# Editing a minibinder against ribosomal protein bS6

The target is small ribosomal subunit protein bS6 from *Trichlorobacter lovleyi*.

Target sequence: MRKYETIFILQPDLAEDDVKSVTDKVQDVVASLKGDFHRLDDWGTRKLAYAIRKFPRGRYYYLRFDGGAQLVAELERRLRLDEKVLRFLSVNITDEPEKKVAERKPVIEAAEAPEAAEAAAE

Starting binder: NEEERFFRNIIIPFLRESISYHEQGKRKDARETLLANLVQFTPEEAAPFSDSLAKIKKAVFSGGDIPALKATLKFLEEN

All structures and binding changes here come from a computer model's assessment of each variant's interface, not from measurements.

## Round 1: Phe61Tyr

Phe61, in the binder's fourth helix, rests against the target's Val91. Tyrosine here is predicted to improve binding, and this variant becomes the incumbent, the design that subsequent edits build on. Tyr61 keeps Val91, reaches target Ile93 and hydrogen-bonds to target Glu5. The hydroxyl likely adds a polar anchor without sacrificing ring packing.

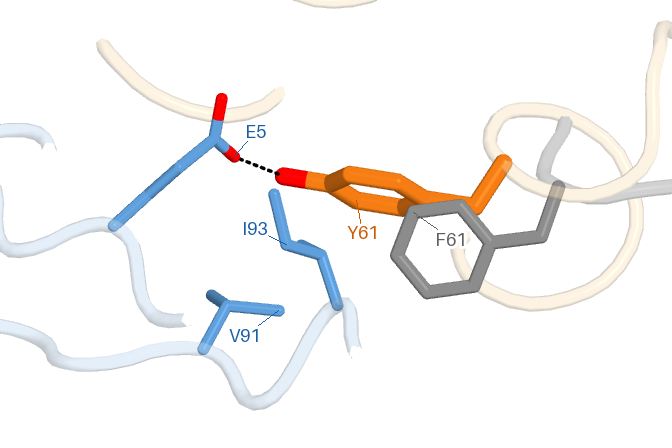
Phe61Tyr, with the old side chain gray, the new one orange, and target Glu5, Val91 and Ile93 blue. The close-ups each come from a single predicted structure, whose polar contacts are dashed; the discussion ignores those that don't recur across predictions.

## Round 2: Pro13Lys/Lys28Asp

Neither Pro13 in binder helix 1 nor Lys28 in helix 2 touches the target consistently. The pair of edits is computed to be favorable and carries forward. The new residues make no steady contacts either. Removing proline may stabilize the helix, but the two effects cannot be separated.

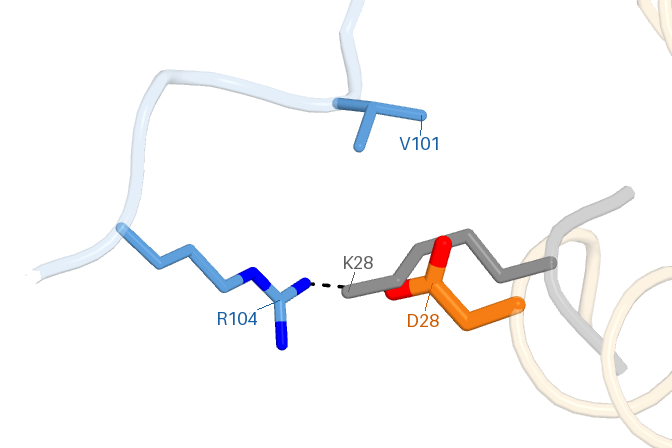
Lys28Asp, shown with target Val101 and Arg104.

## Round 3: Ala36Met

Ala36, in binder helix 2, lies against target Tyr60 and hydrogen-bonds to it through the backbone. Methionine leaves predicted binding about the same, so the incumbent stays. It adds packing with target Trp43 and Arg46, but the salt bridges to target Glu5 and Arg46 disappear, perhaps canceling the gain.

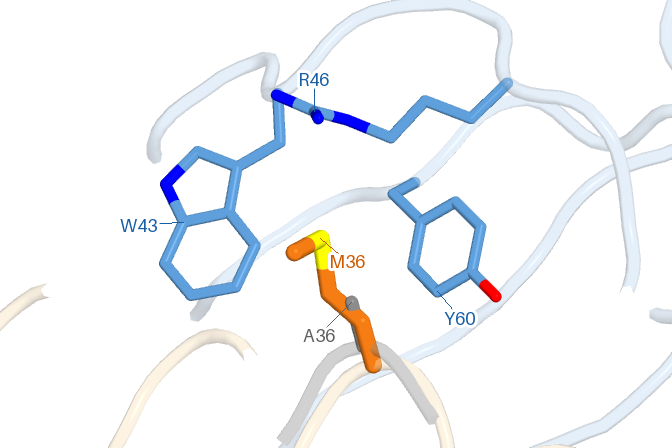
Ala36Met beside target Trp43, Arg46 and Tyr60.

## Round 4: Gln40Trp

Gln40 ends binder helix 2, touching target Leu48 and Tyr50. Its side chain hydrogen-bonds to the target's Tyr60 and Ala49 backbone, while its own backbone bonds to Tyr50 and Arg87. Tryptophan is predicted to impair binding severely. The binder can no longer be placed reliably, plausibly because a bulky indole cannot reproduce the amide's bonds.

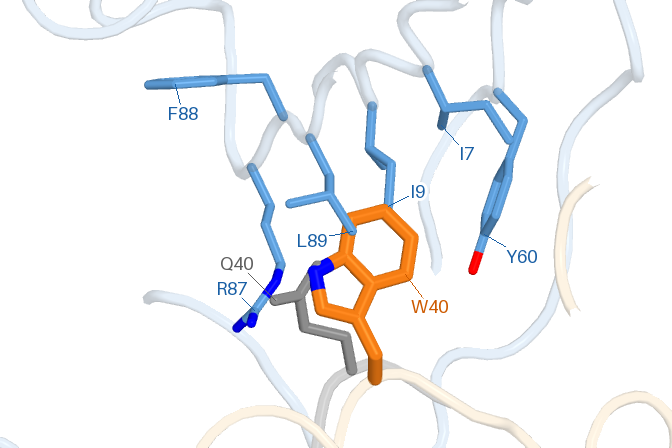
Gln40Trp in overlaid binders, with target residues including Ile9, Tyr60 and Arg87.

## Round 5: Arg31Leu/Tyr61Glu

Binder Arg31, in helix 2, forms a salt bridge with target Glu5 and a hydrogen bond with Tyr62. Binder Tyr61 also bonds to Glu5 and touches target Val91, Ile93 and Glu96. Replacing both is computed to be strongly unfavorable, and no dependable pose emerges. Glu5 loses two partners and may repel the new glutamate, though neither edit can be blamed alone.

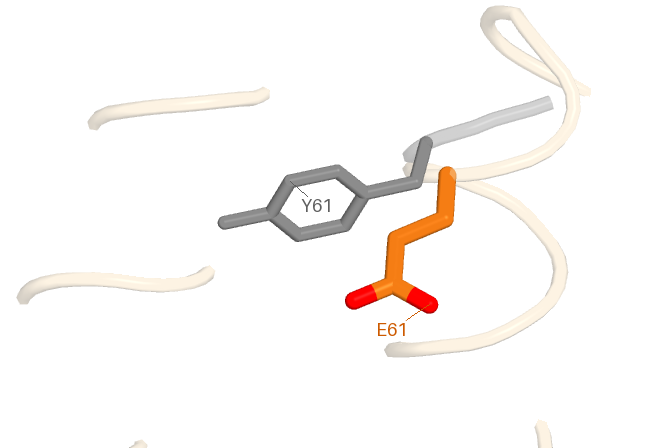
Tyr61Glu, with the old binder laid over the new pose.

## Round 6: Arg27Tyr/Leu35Trp

In binder helix 2, Arg27 has no regular partner, while Leu35 packs against target Ile7 and Trp43. These edits are predicted to impair binding greatly. Tyr27 stays free, and Trp35 additionally reaches target Leu89 and Val91, but binder Arg31 loses its bridge to Glu5. The large ring may crowd its neighbors.

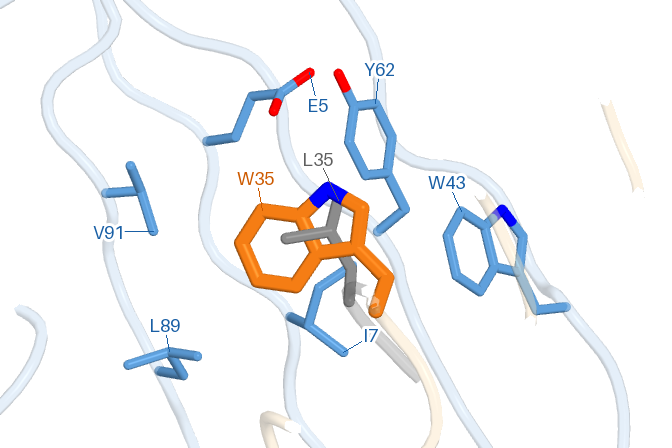
Leu35Trp among target Glu5, Ile7, Trp43, Tyr62, Leu89 and Val91.

## Round 7: Phe41Leu

Phe41, in the binder loop after helix 2, only grazes target Tyr50 and Arg87. Leucine is computed to be probably unfavorable. It brushes the same residues, while binder Ile10 loses target Ala49 and binder Tyr61 loses Val91. The phenyl ring might help support the binder's own shape.

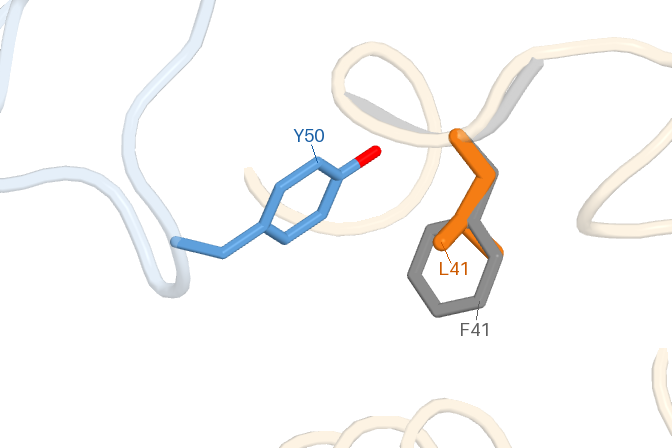
Phe41Leu near target Tyr50.

## Round 8: Ala36Val

The binder's small Ala36, against target Tyr60, becomes a branched valine. The edit is predicted to impair binding. Val36 gains target Trp43 and Arg46, but binder Glu32 comes away from Trp43 and binder Leu35 from target Ile7. Extra bulk seems to disturb neighboring packing.

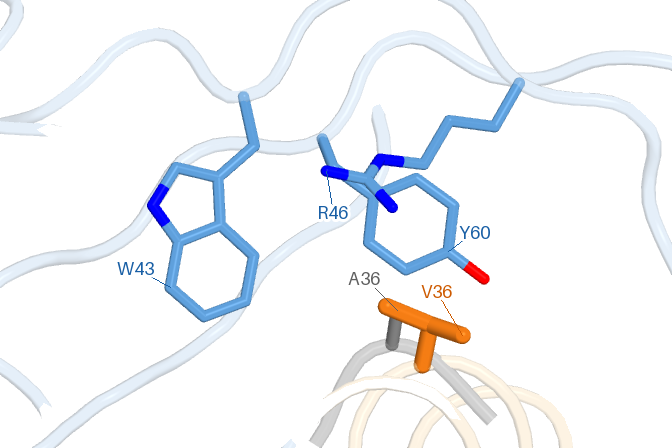
Ala36Val with target Trp43, Arg46 and Tyr60.

## Round 9: Phe6Tyr/Leu38Met

Phe6 in binder helix 1 leans on target Tyr50, and Leu38 in helix 2 meets target Leu89. The prediction is that this pair probably impairs binding. Tyr6 keeps its contact, but Met38 hardly reaches Leu89, and binder Ile10 and Glu45 stop packing against Tyr50. Loosening at either patch could be responsible.

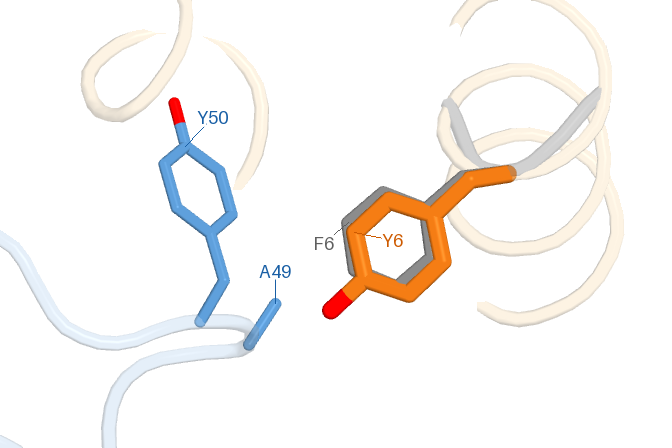
Phe6Tyr in overlaid binders, beside target Ala49 and Tyr50.

## Round 10: Glu32Thr/Ala36Ile

Binder Glu32, in helix 2, lies against target Trp43 and forms a salt bridge with Arg46. One turn along, Ala36 meets target Tyr60. The double edit is computed to be unfavorable. Both new residues touch Trp43 and the target's tail, but threonine cannot supply the charge, and both bonds to target Glu5 vanish. Added packing apparently fails to replace those polar links.

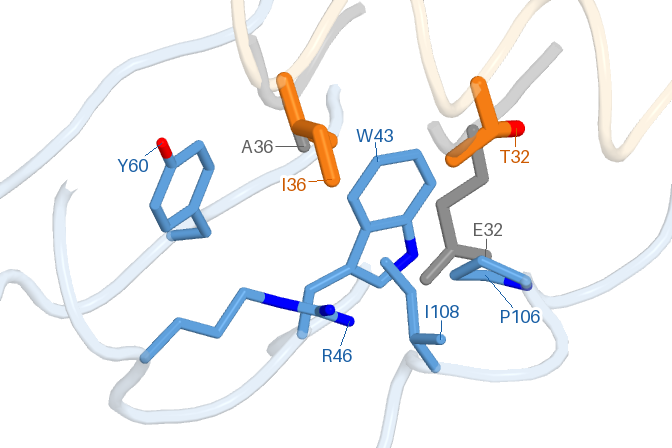
Glu32Thr/Ala36Ile with target Trp43, Arg46, Tyr60, Pro106 and Ile108.

## Round 11: Arg31Lys

Binder Arg31 pairs with target Glu5 and hydrogen-bonds to target Tyr62. Lysine is predicted to improve binding and joins the incumbent. It retains the salt bridge but drops the Tyr62 bond, suggesting that charge matters more here. The contacts do not explain the gain itself.

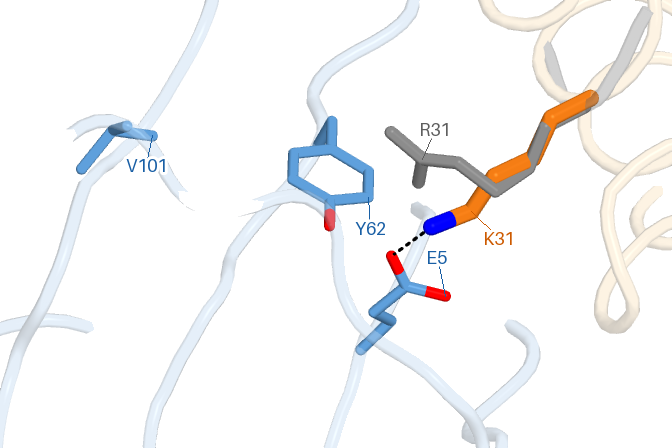
Arg31Lys with target Glu5, Tyr62 and Val101.

## Round 12: Ala36Met

Methionine again replaces binder Ala36 against target Tyr60, now with Lys31 present. This time the edit is computed to be unfavorable. Met36 reaches target Trp43 and Arg46, while binder Glu32 loses Arg46 and binder Leu35 loses Trp43. The longer side chain appears to compete for its neighbors' partners.

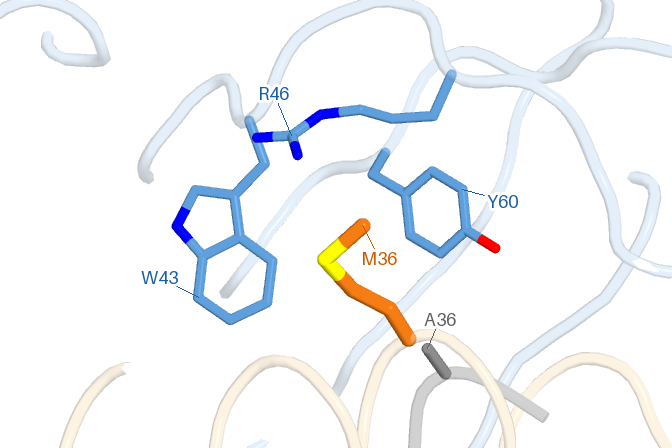
Ala36Met next to target Trp43, Arg46 and Tyr60.

## Round 13: Gln40Val

Binder Gln40 touches target Leu48 and uses its amide to link target Ala49 and Tyr60. Valine is predicted to impair binding slightly. The amide's bonds go, but the backbone bonds survive, and Val40 nestles against target Ala49, Tyr50 and Ile52. That compact fit may repay part of the loss.

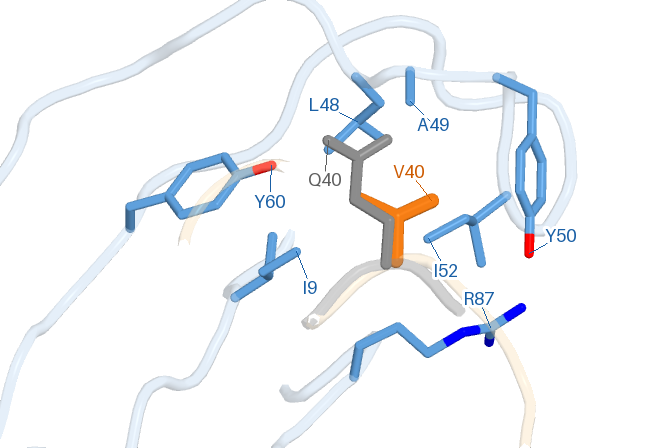
Gln40Val amid target residues including Ala49, Tyr50, Ile52 and Tyr60.

## Round 14: Phe41Leu/Thr72Val

Binder Phe41 skims target Tyr50 and Arg87, while Thr72 in helix 5 has no lasting target contact. Together the edits are computed to be roughly neutral, and the incumbent stands. Contacts at both positions are unchanged, leaving it unclear why Phe41Leu looked less tolerable earlier.

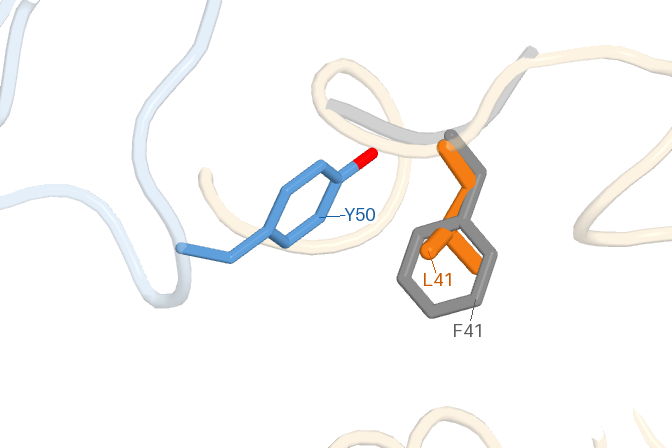
Phe41Leu alongside target Tyr50.

## Round 15: Gln40Leu

Leucine replaces binder Gln40, removing the amide that bonds to target Ala49 and Tyr60. The change is computed to be highly unfavorable. Leu40 keeps the backbone bonds and touches target Ala49 and Tyr50, but misses Ile52. Since valine loses the same amide at little predicted cost, shape probably matters too.

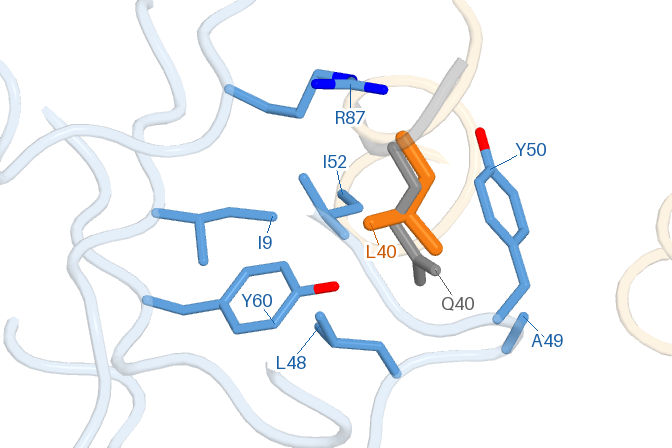
Gln40Leu with target residues including Leu48, Ala49, Tyr50 and Tyr60.

## Round 16: Leu35Phe

Binder Leu35 sits against target Ile7 and Trp43. Phenylalanine is predicted to impair binding sharply. The ring keeps Ile7, trades Trp43 for target Glu5, Leu89 and Val91, and the binder shifts. As with the tryptophan variant, an aromatic seems too bulky for this spot on the target's sheet.

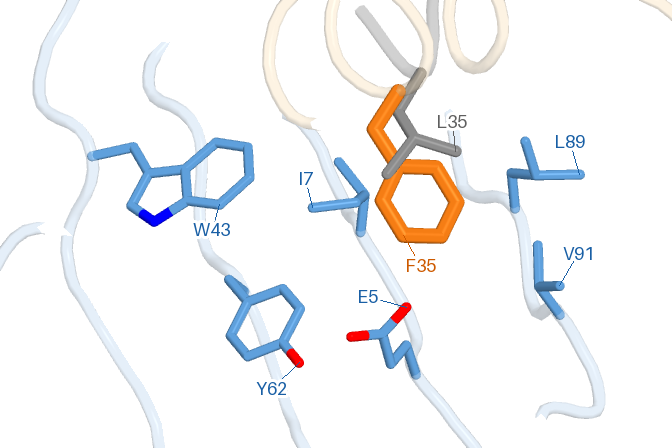
Leu35Phe among target Glu5, Ile7, Trp43, Tyr62, Leu89 and Val91.

## Round 17: Lys31Arg/Val39Gly

In binder helix 2, Lys31 pairs with target Glu5, and Val39 nests among target Ile7, Ile9, Tyr60, Arg87, Phe88 and Leu89. The combination is computed to be very unfavorable, leaving the binder's placement uncertain. Arg31 merely restores the previous incumbent, so glycine is the likely cause: it removes hydrophobic packing and tends to weaken helices.

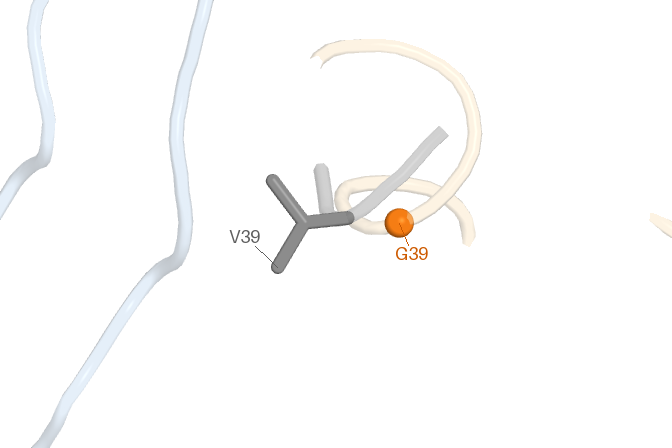
Val39Gly, with the old binder superimposed on the new pose.

## Round 18: Tyr61Ile

Binder Tyr61 hydrogen-bonds to target Glu5 and covers Val91, Ile93 and Glu96. With isoleucine, predicted binding is essentially unchanged, and the incumbent is kept. Ile61 holds all three packing partners without the hydrogen bond. Tyrosine's earlier advantage may therefore owe something to coverage of this patch.

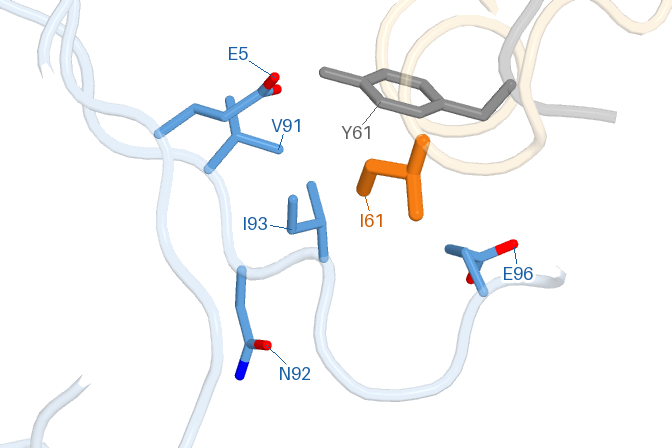
Tyr61Ile with target Glu5, Val91, Asn92, Ile93 and Glu96.

## Round 19: Gln40Tyr/Tyr61Phe

Binder Gln40 links target Ala49 and Tyr60, while binder Tyr61 bonds to target Glu5. Editing both is predicted to impair binding drastically, and the model settles on no reliable arrangement. Phe61 was tolerated in the starting design, so suspicion falls mainly on the ring at position 40, echoing Gln40Trp.

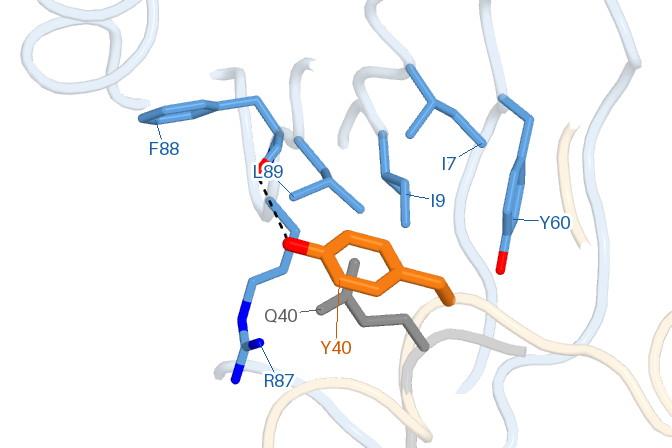
Gln40Tyr in overlaid binders, with target residues including Ile7, Tyr60 and Arg87.

## The final design

The best design is the round 11 incumbent, carrying Pro13Lys/Lys28Asp/Arg31Lys/Phe61Tyr. It is predicted to bind far better than the starting binder, with a confidently modeled interface.

Final binder: NEEERFFRNIIIKFLRESISYHEQGKRDDAKETLLANLVQFTPEEAAPFSDSLAKIKKAVYSGGDIPALKATLKFLEEN

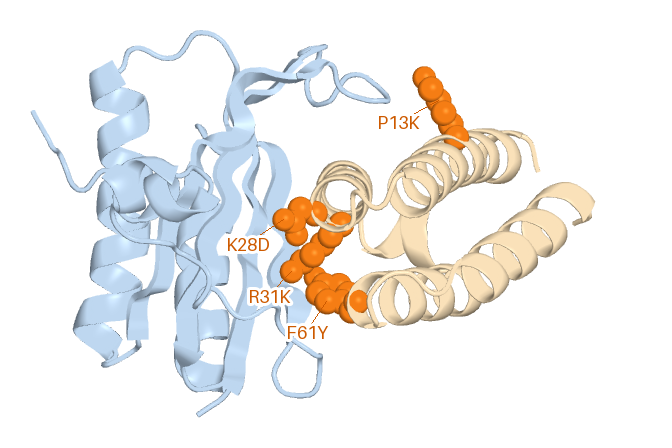
The final complex, with the target pale blue, the binder pale orange and the changed side chains as orange spheres.

## What bS6 wants from a binder

The predictions favor a closely fitted helix 2 lying across the target's sheet. On the binder, that means Val39 in the largely hydrophobic patch around target Ile7, Ile9 and Leu89, leucine at 35, and a small alanine at 36. Glutamine is preferred at 40, where it links the target's Ala49 backbone to Tyr60. Of the replacements tried there, only valine comes close.

Around this core, they favor a positive residue at binder position 31, preferably lysine, facing target Glu5, and keeping Glu32 opposite target Arg46. Binder position 61 suits tyrosine or isoleucine over target Val91 and Ile93. The binder's Phe6, Phe7 and Ile10 supply nonpolar packing around target Tyr50, though none is tested alone.

The predictions argue against aromatics at binder positions 35 and 40, leucine at 40, glycine at 39, extra bulk at 36, and stripping target Glu5 of its partners. On this surface, a larger side chain often gains contacts while its neighbors lose theirs.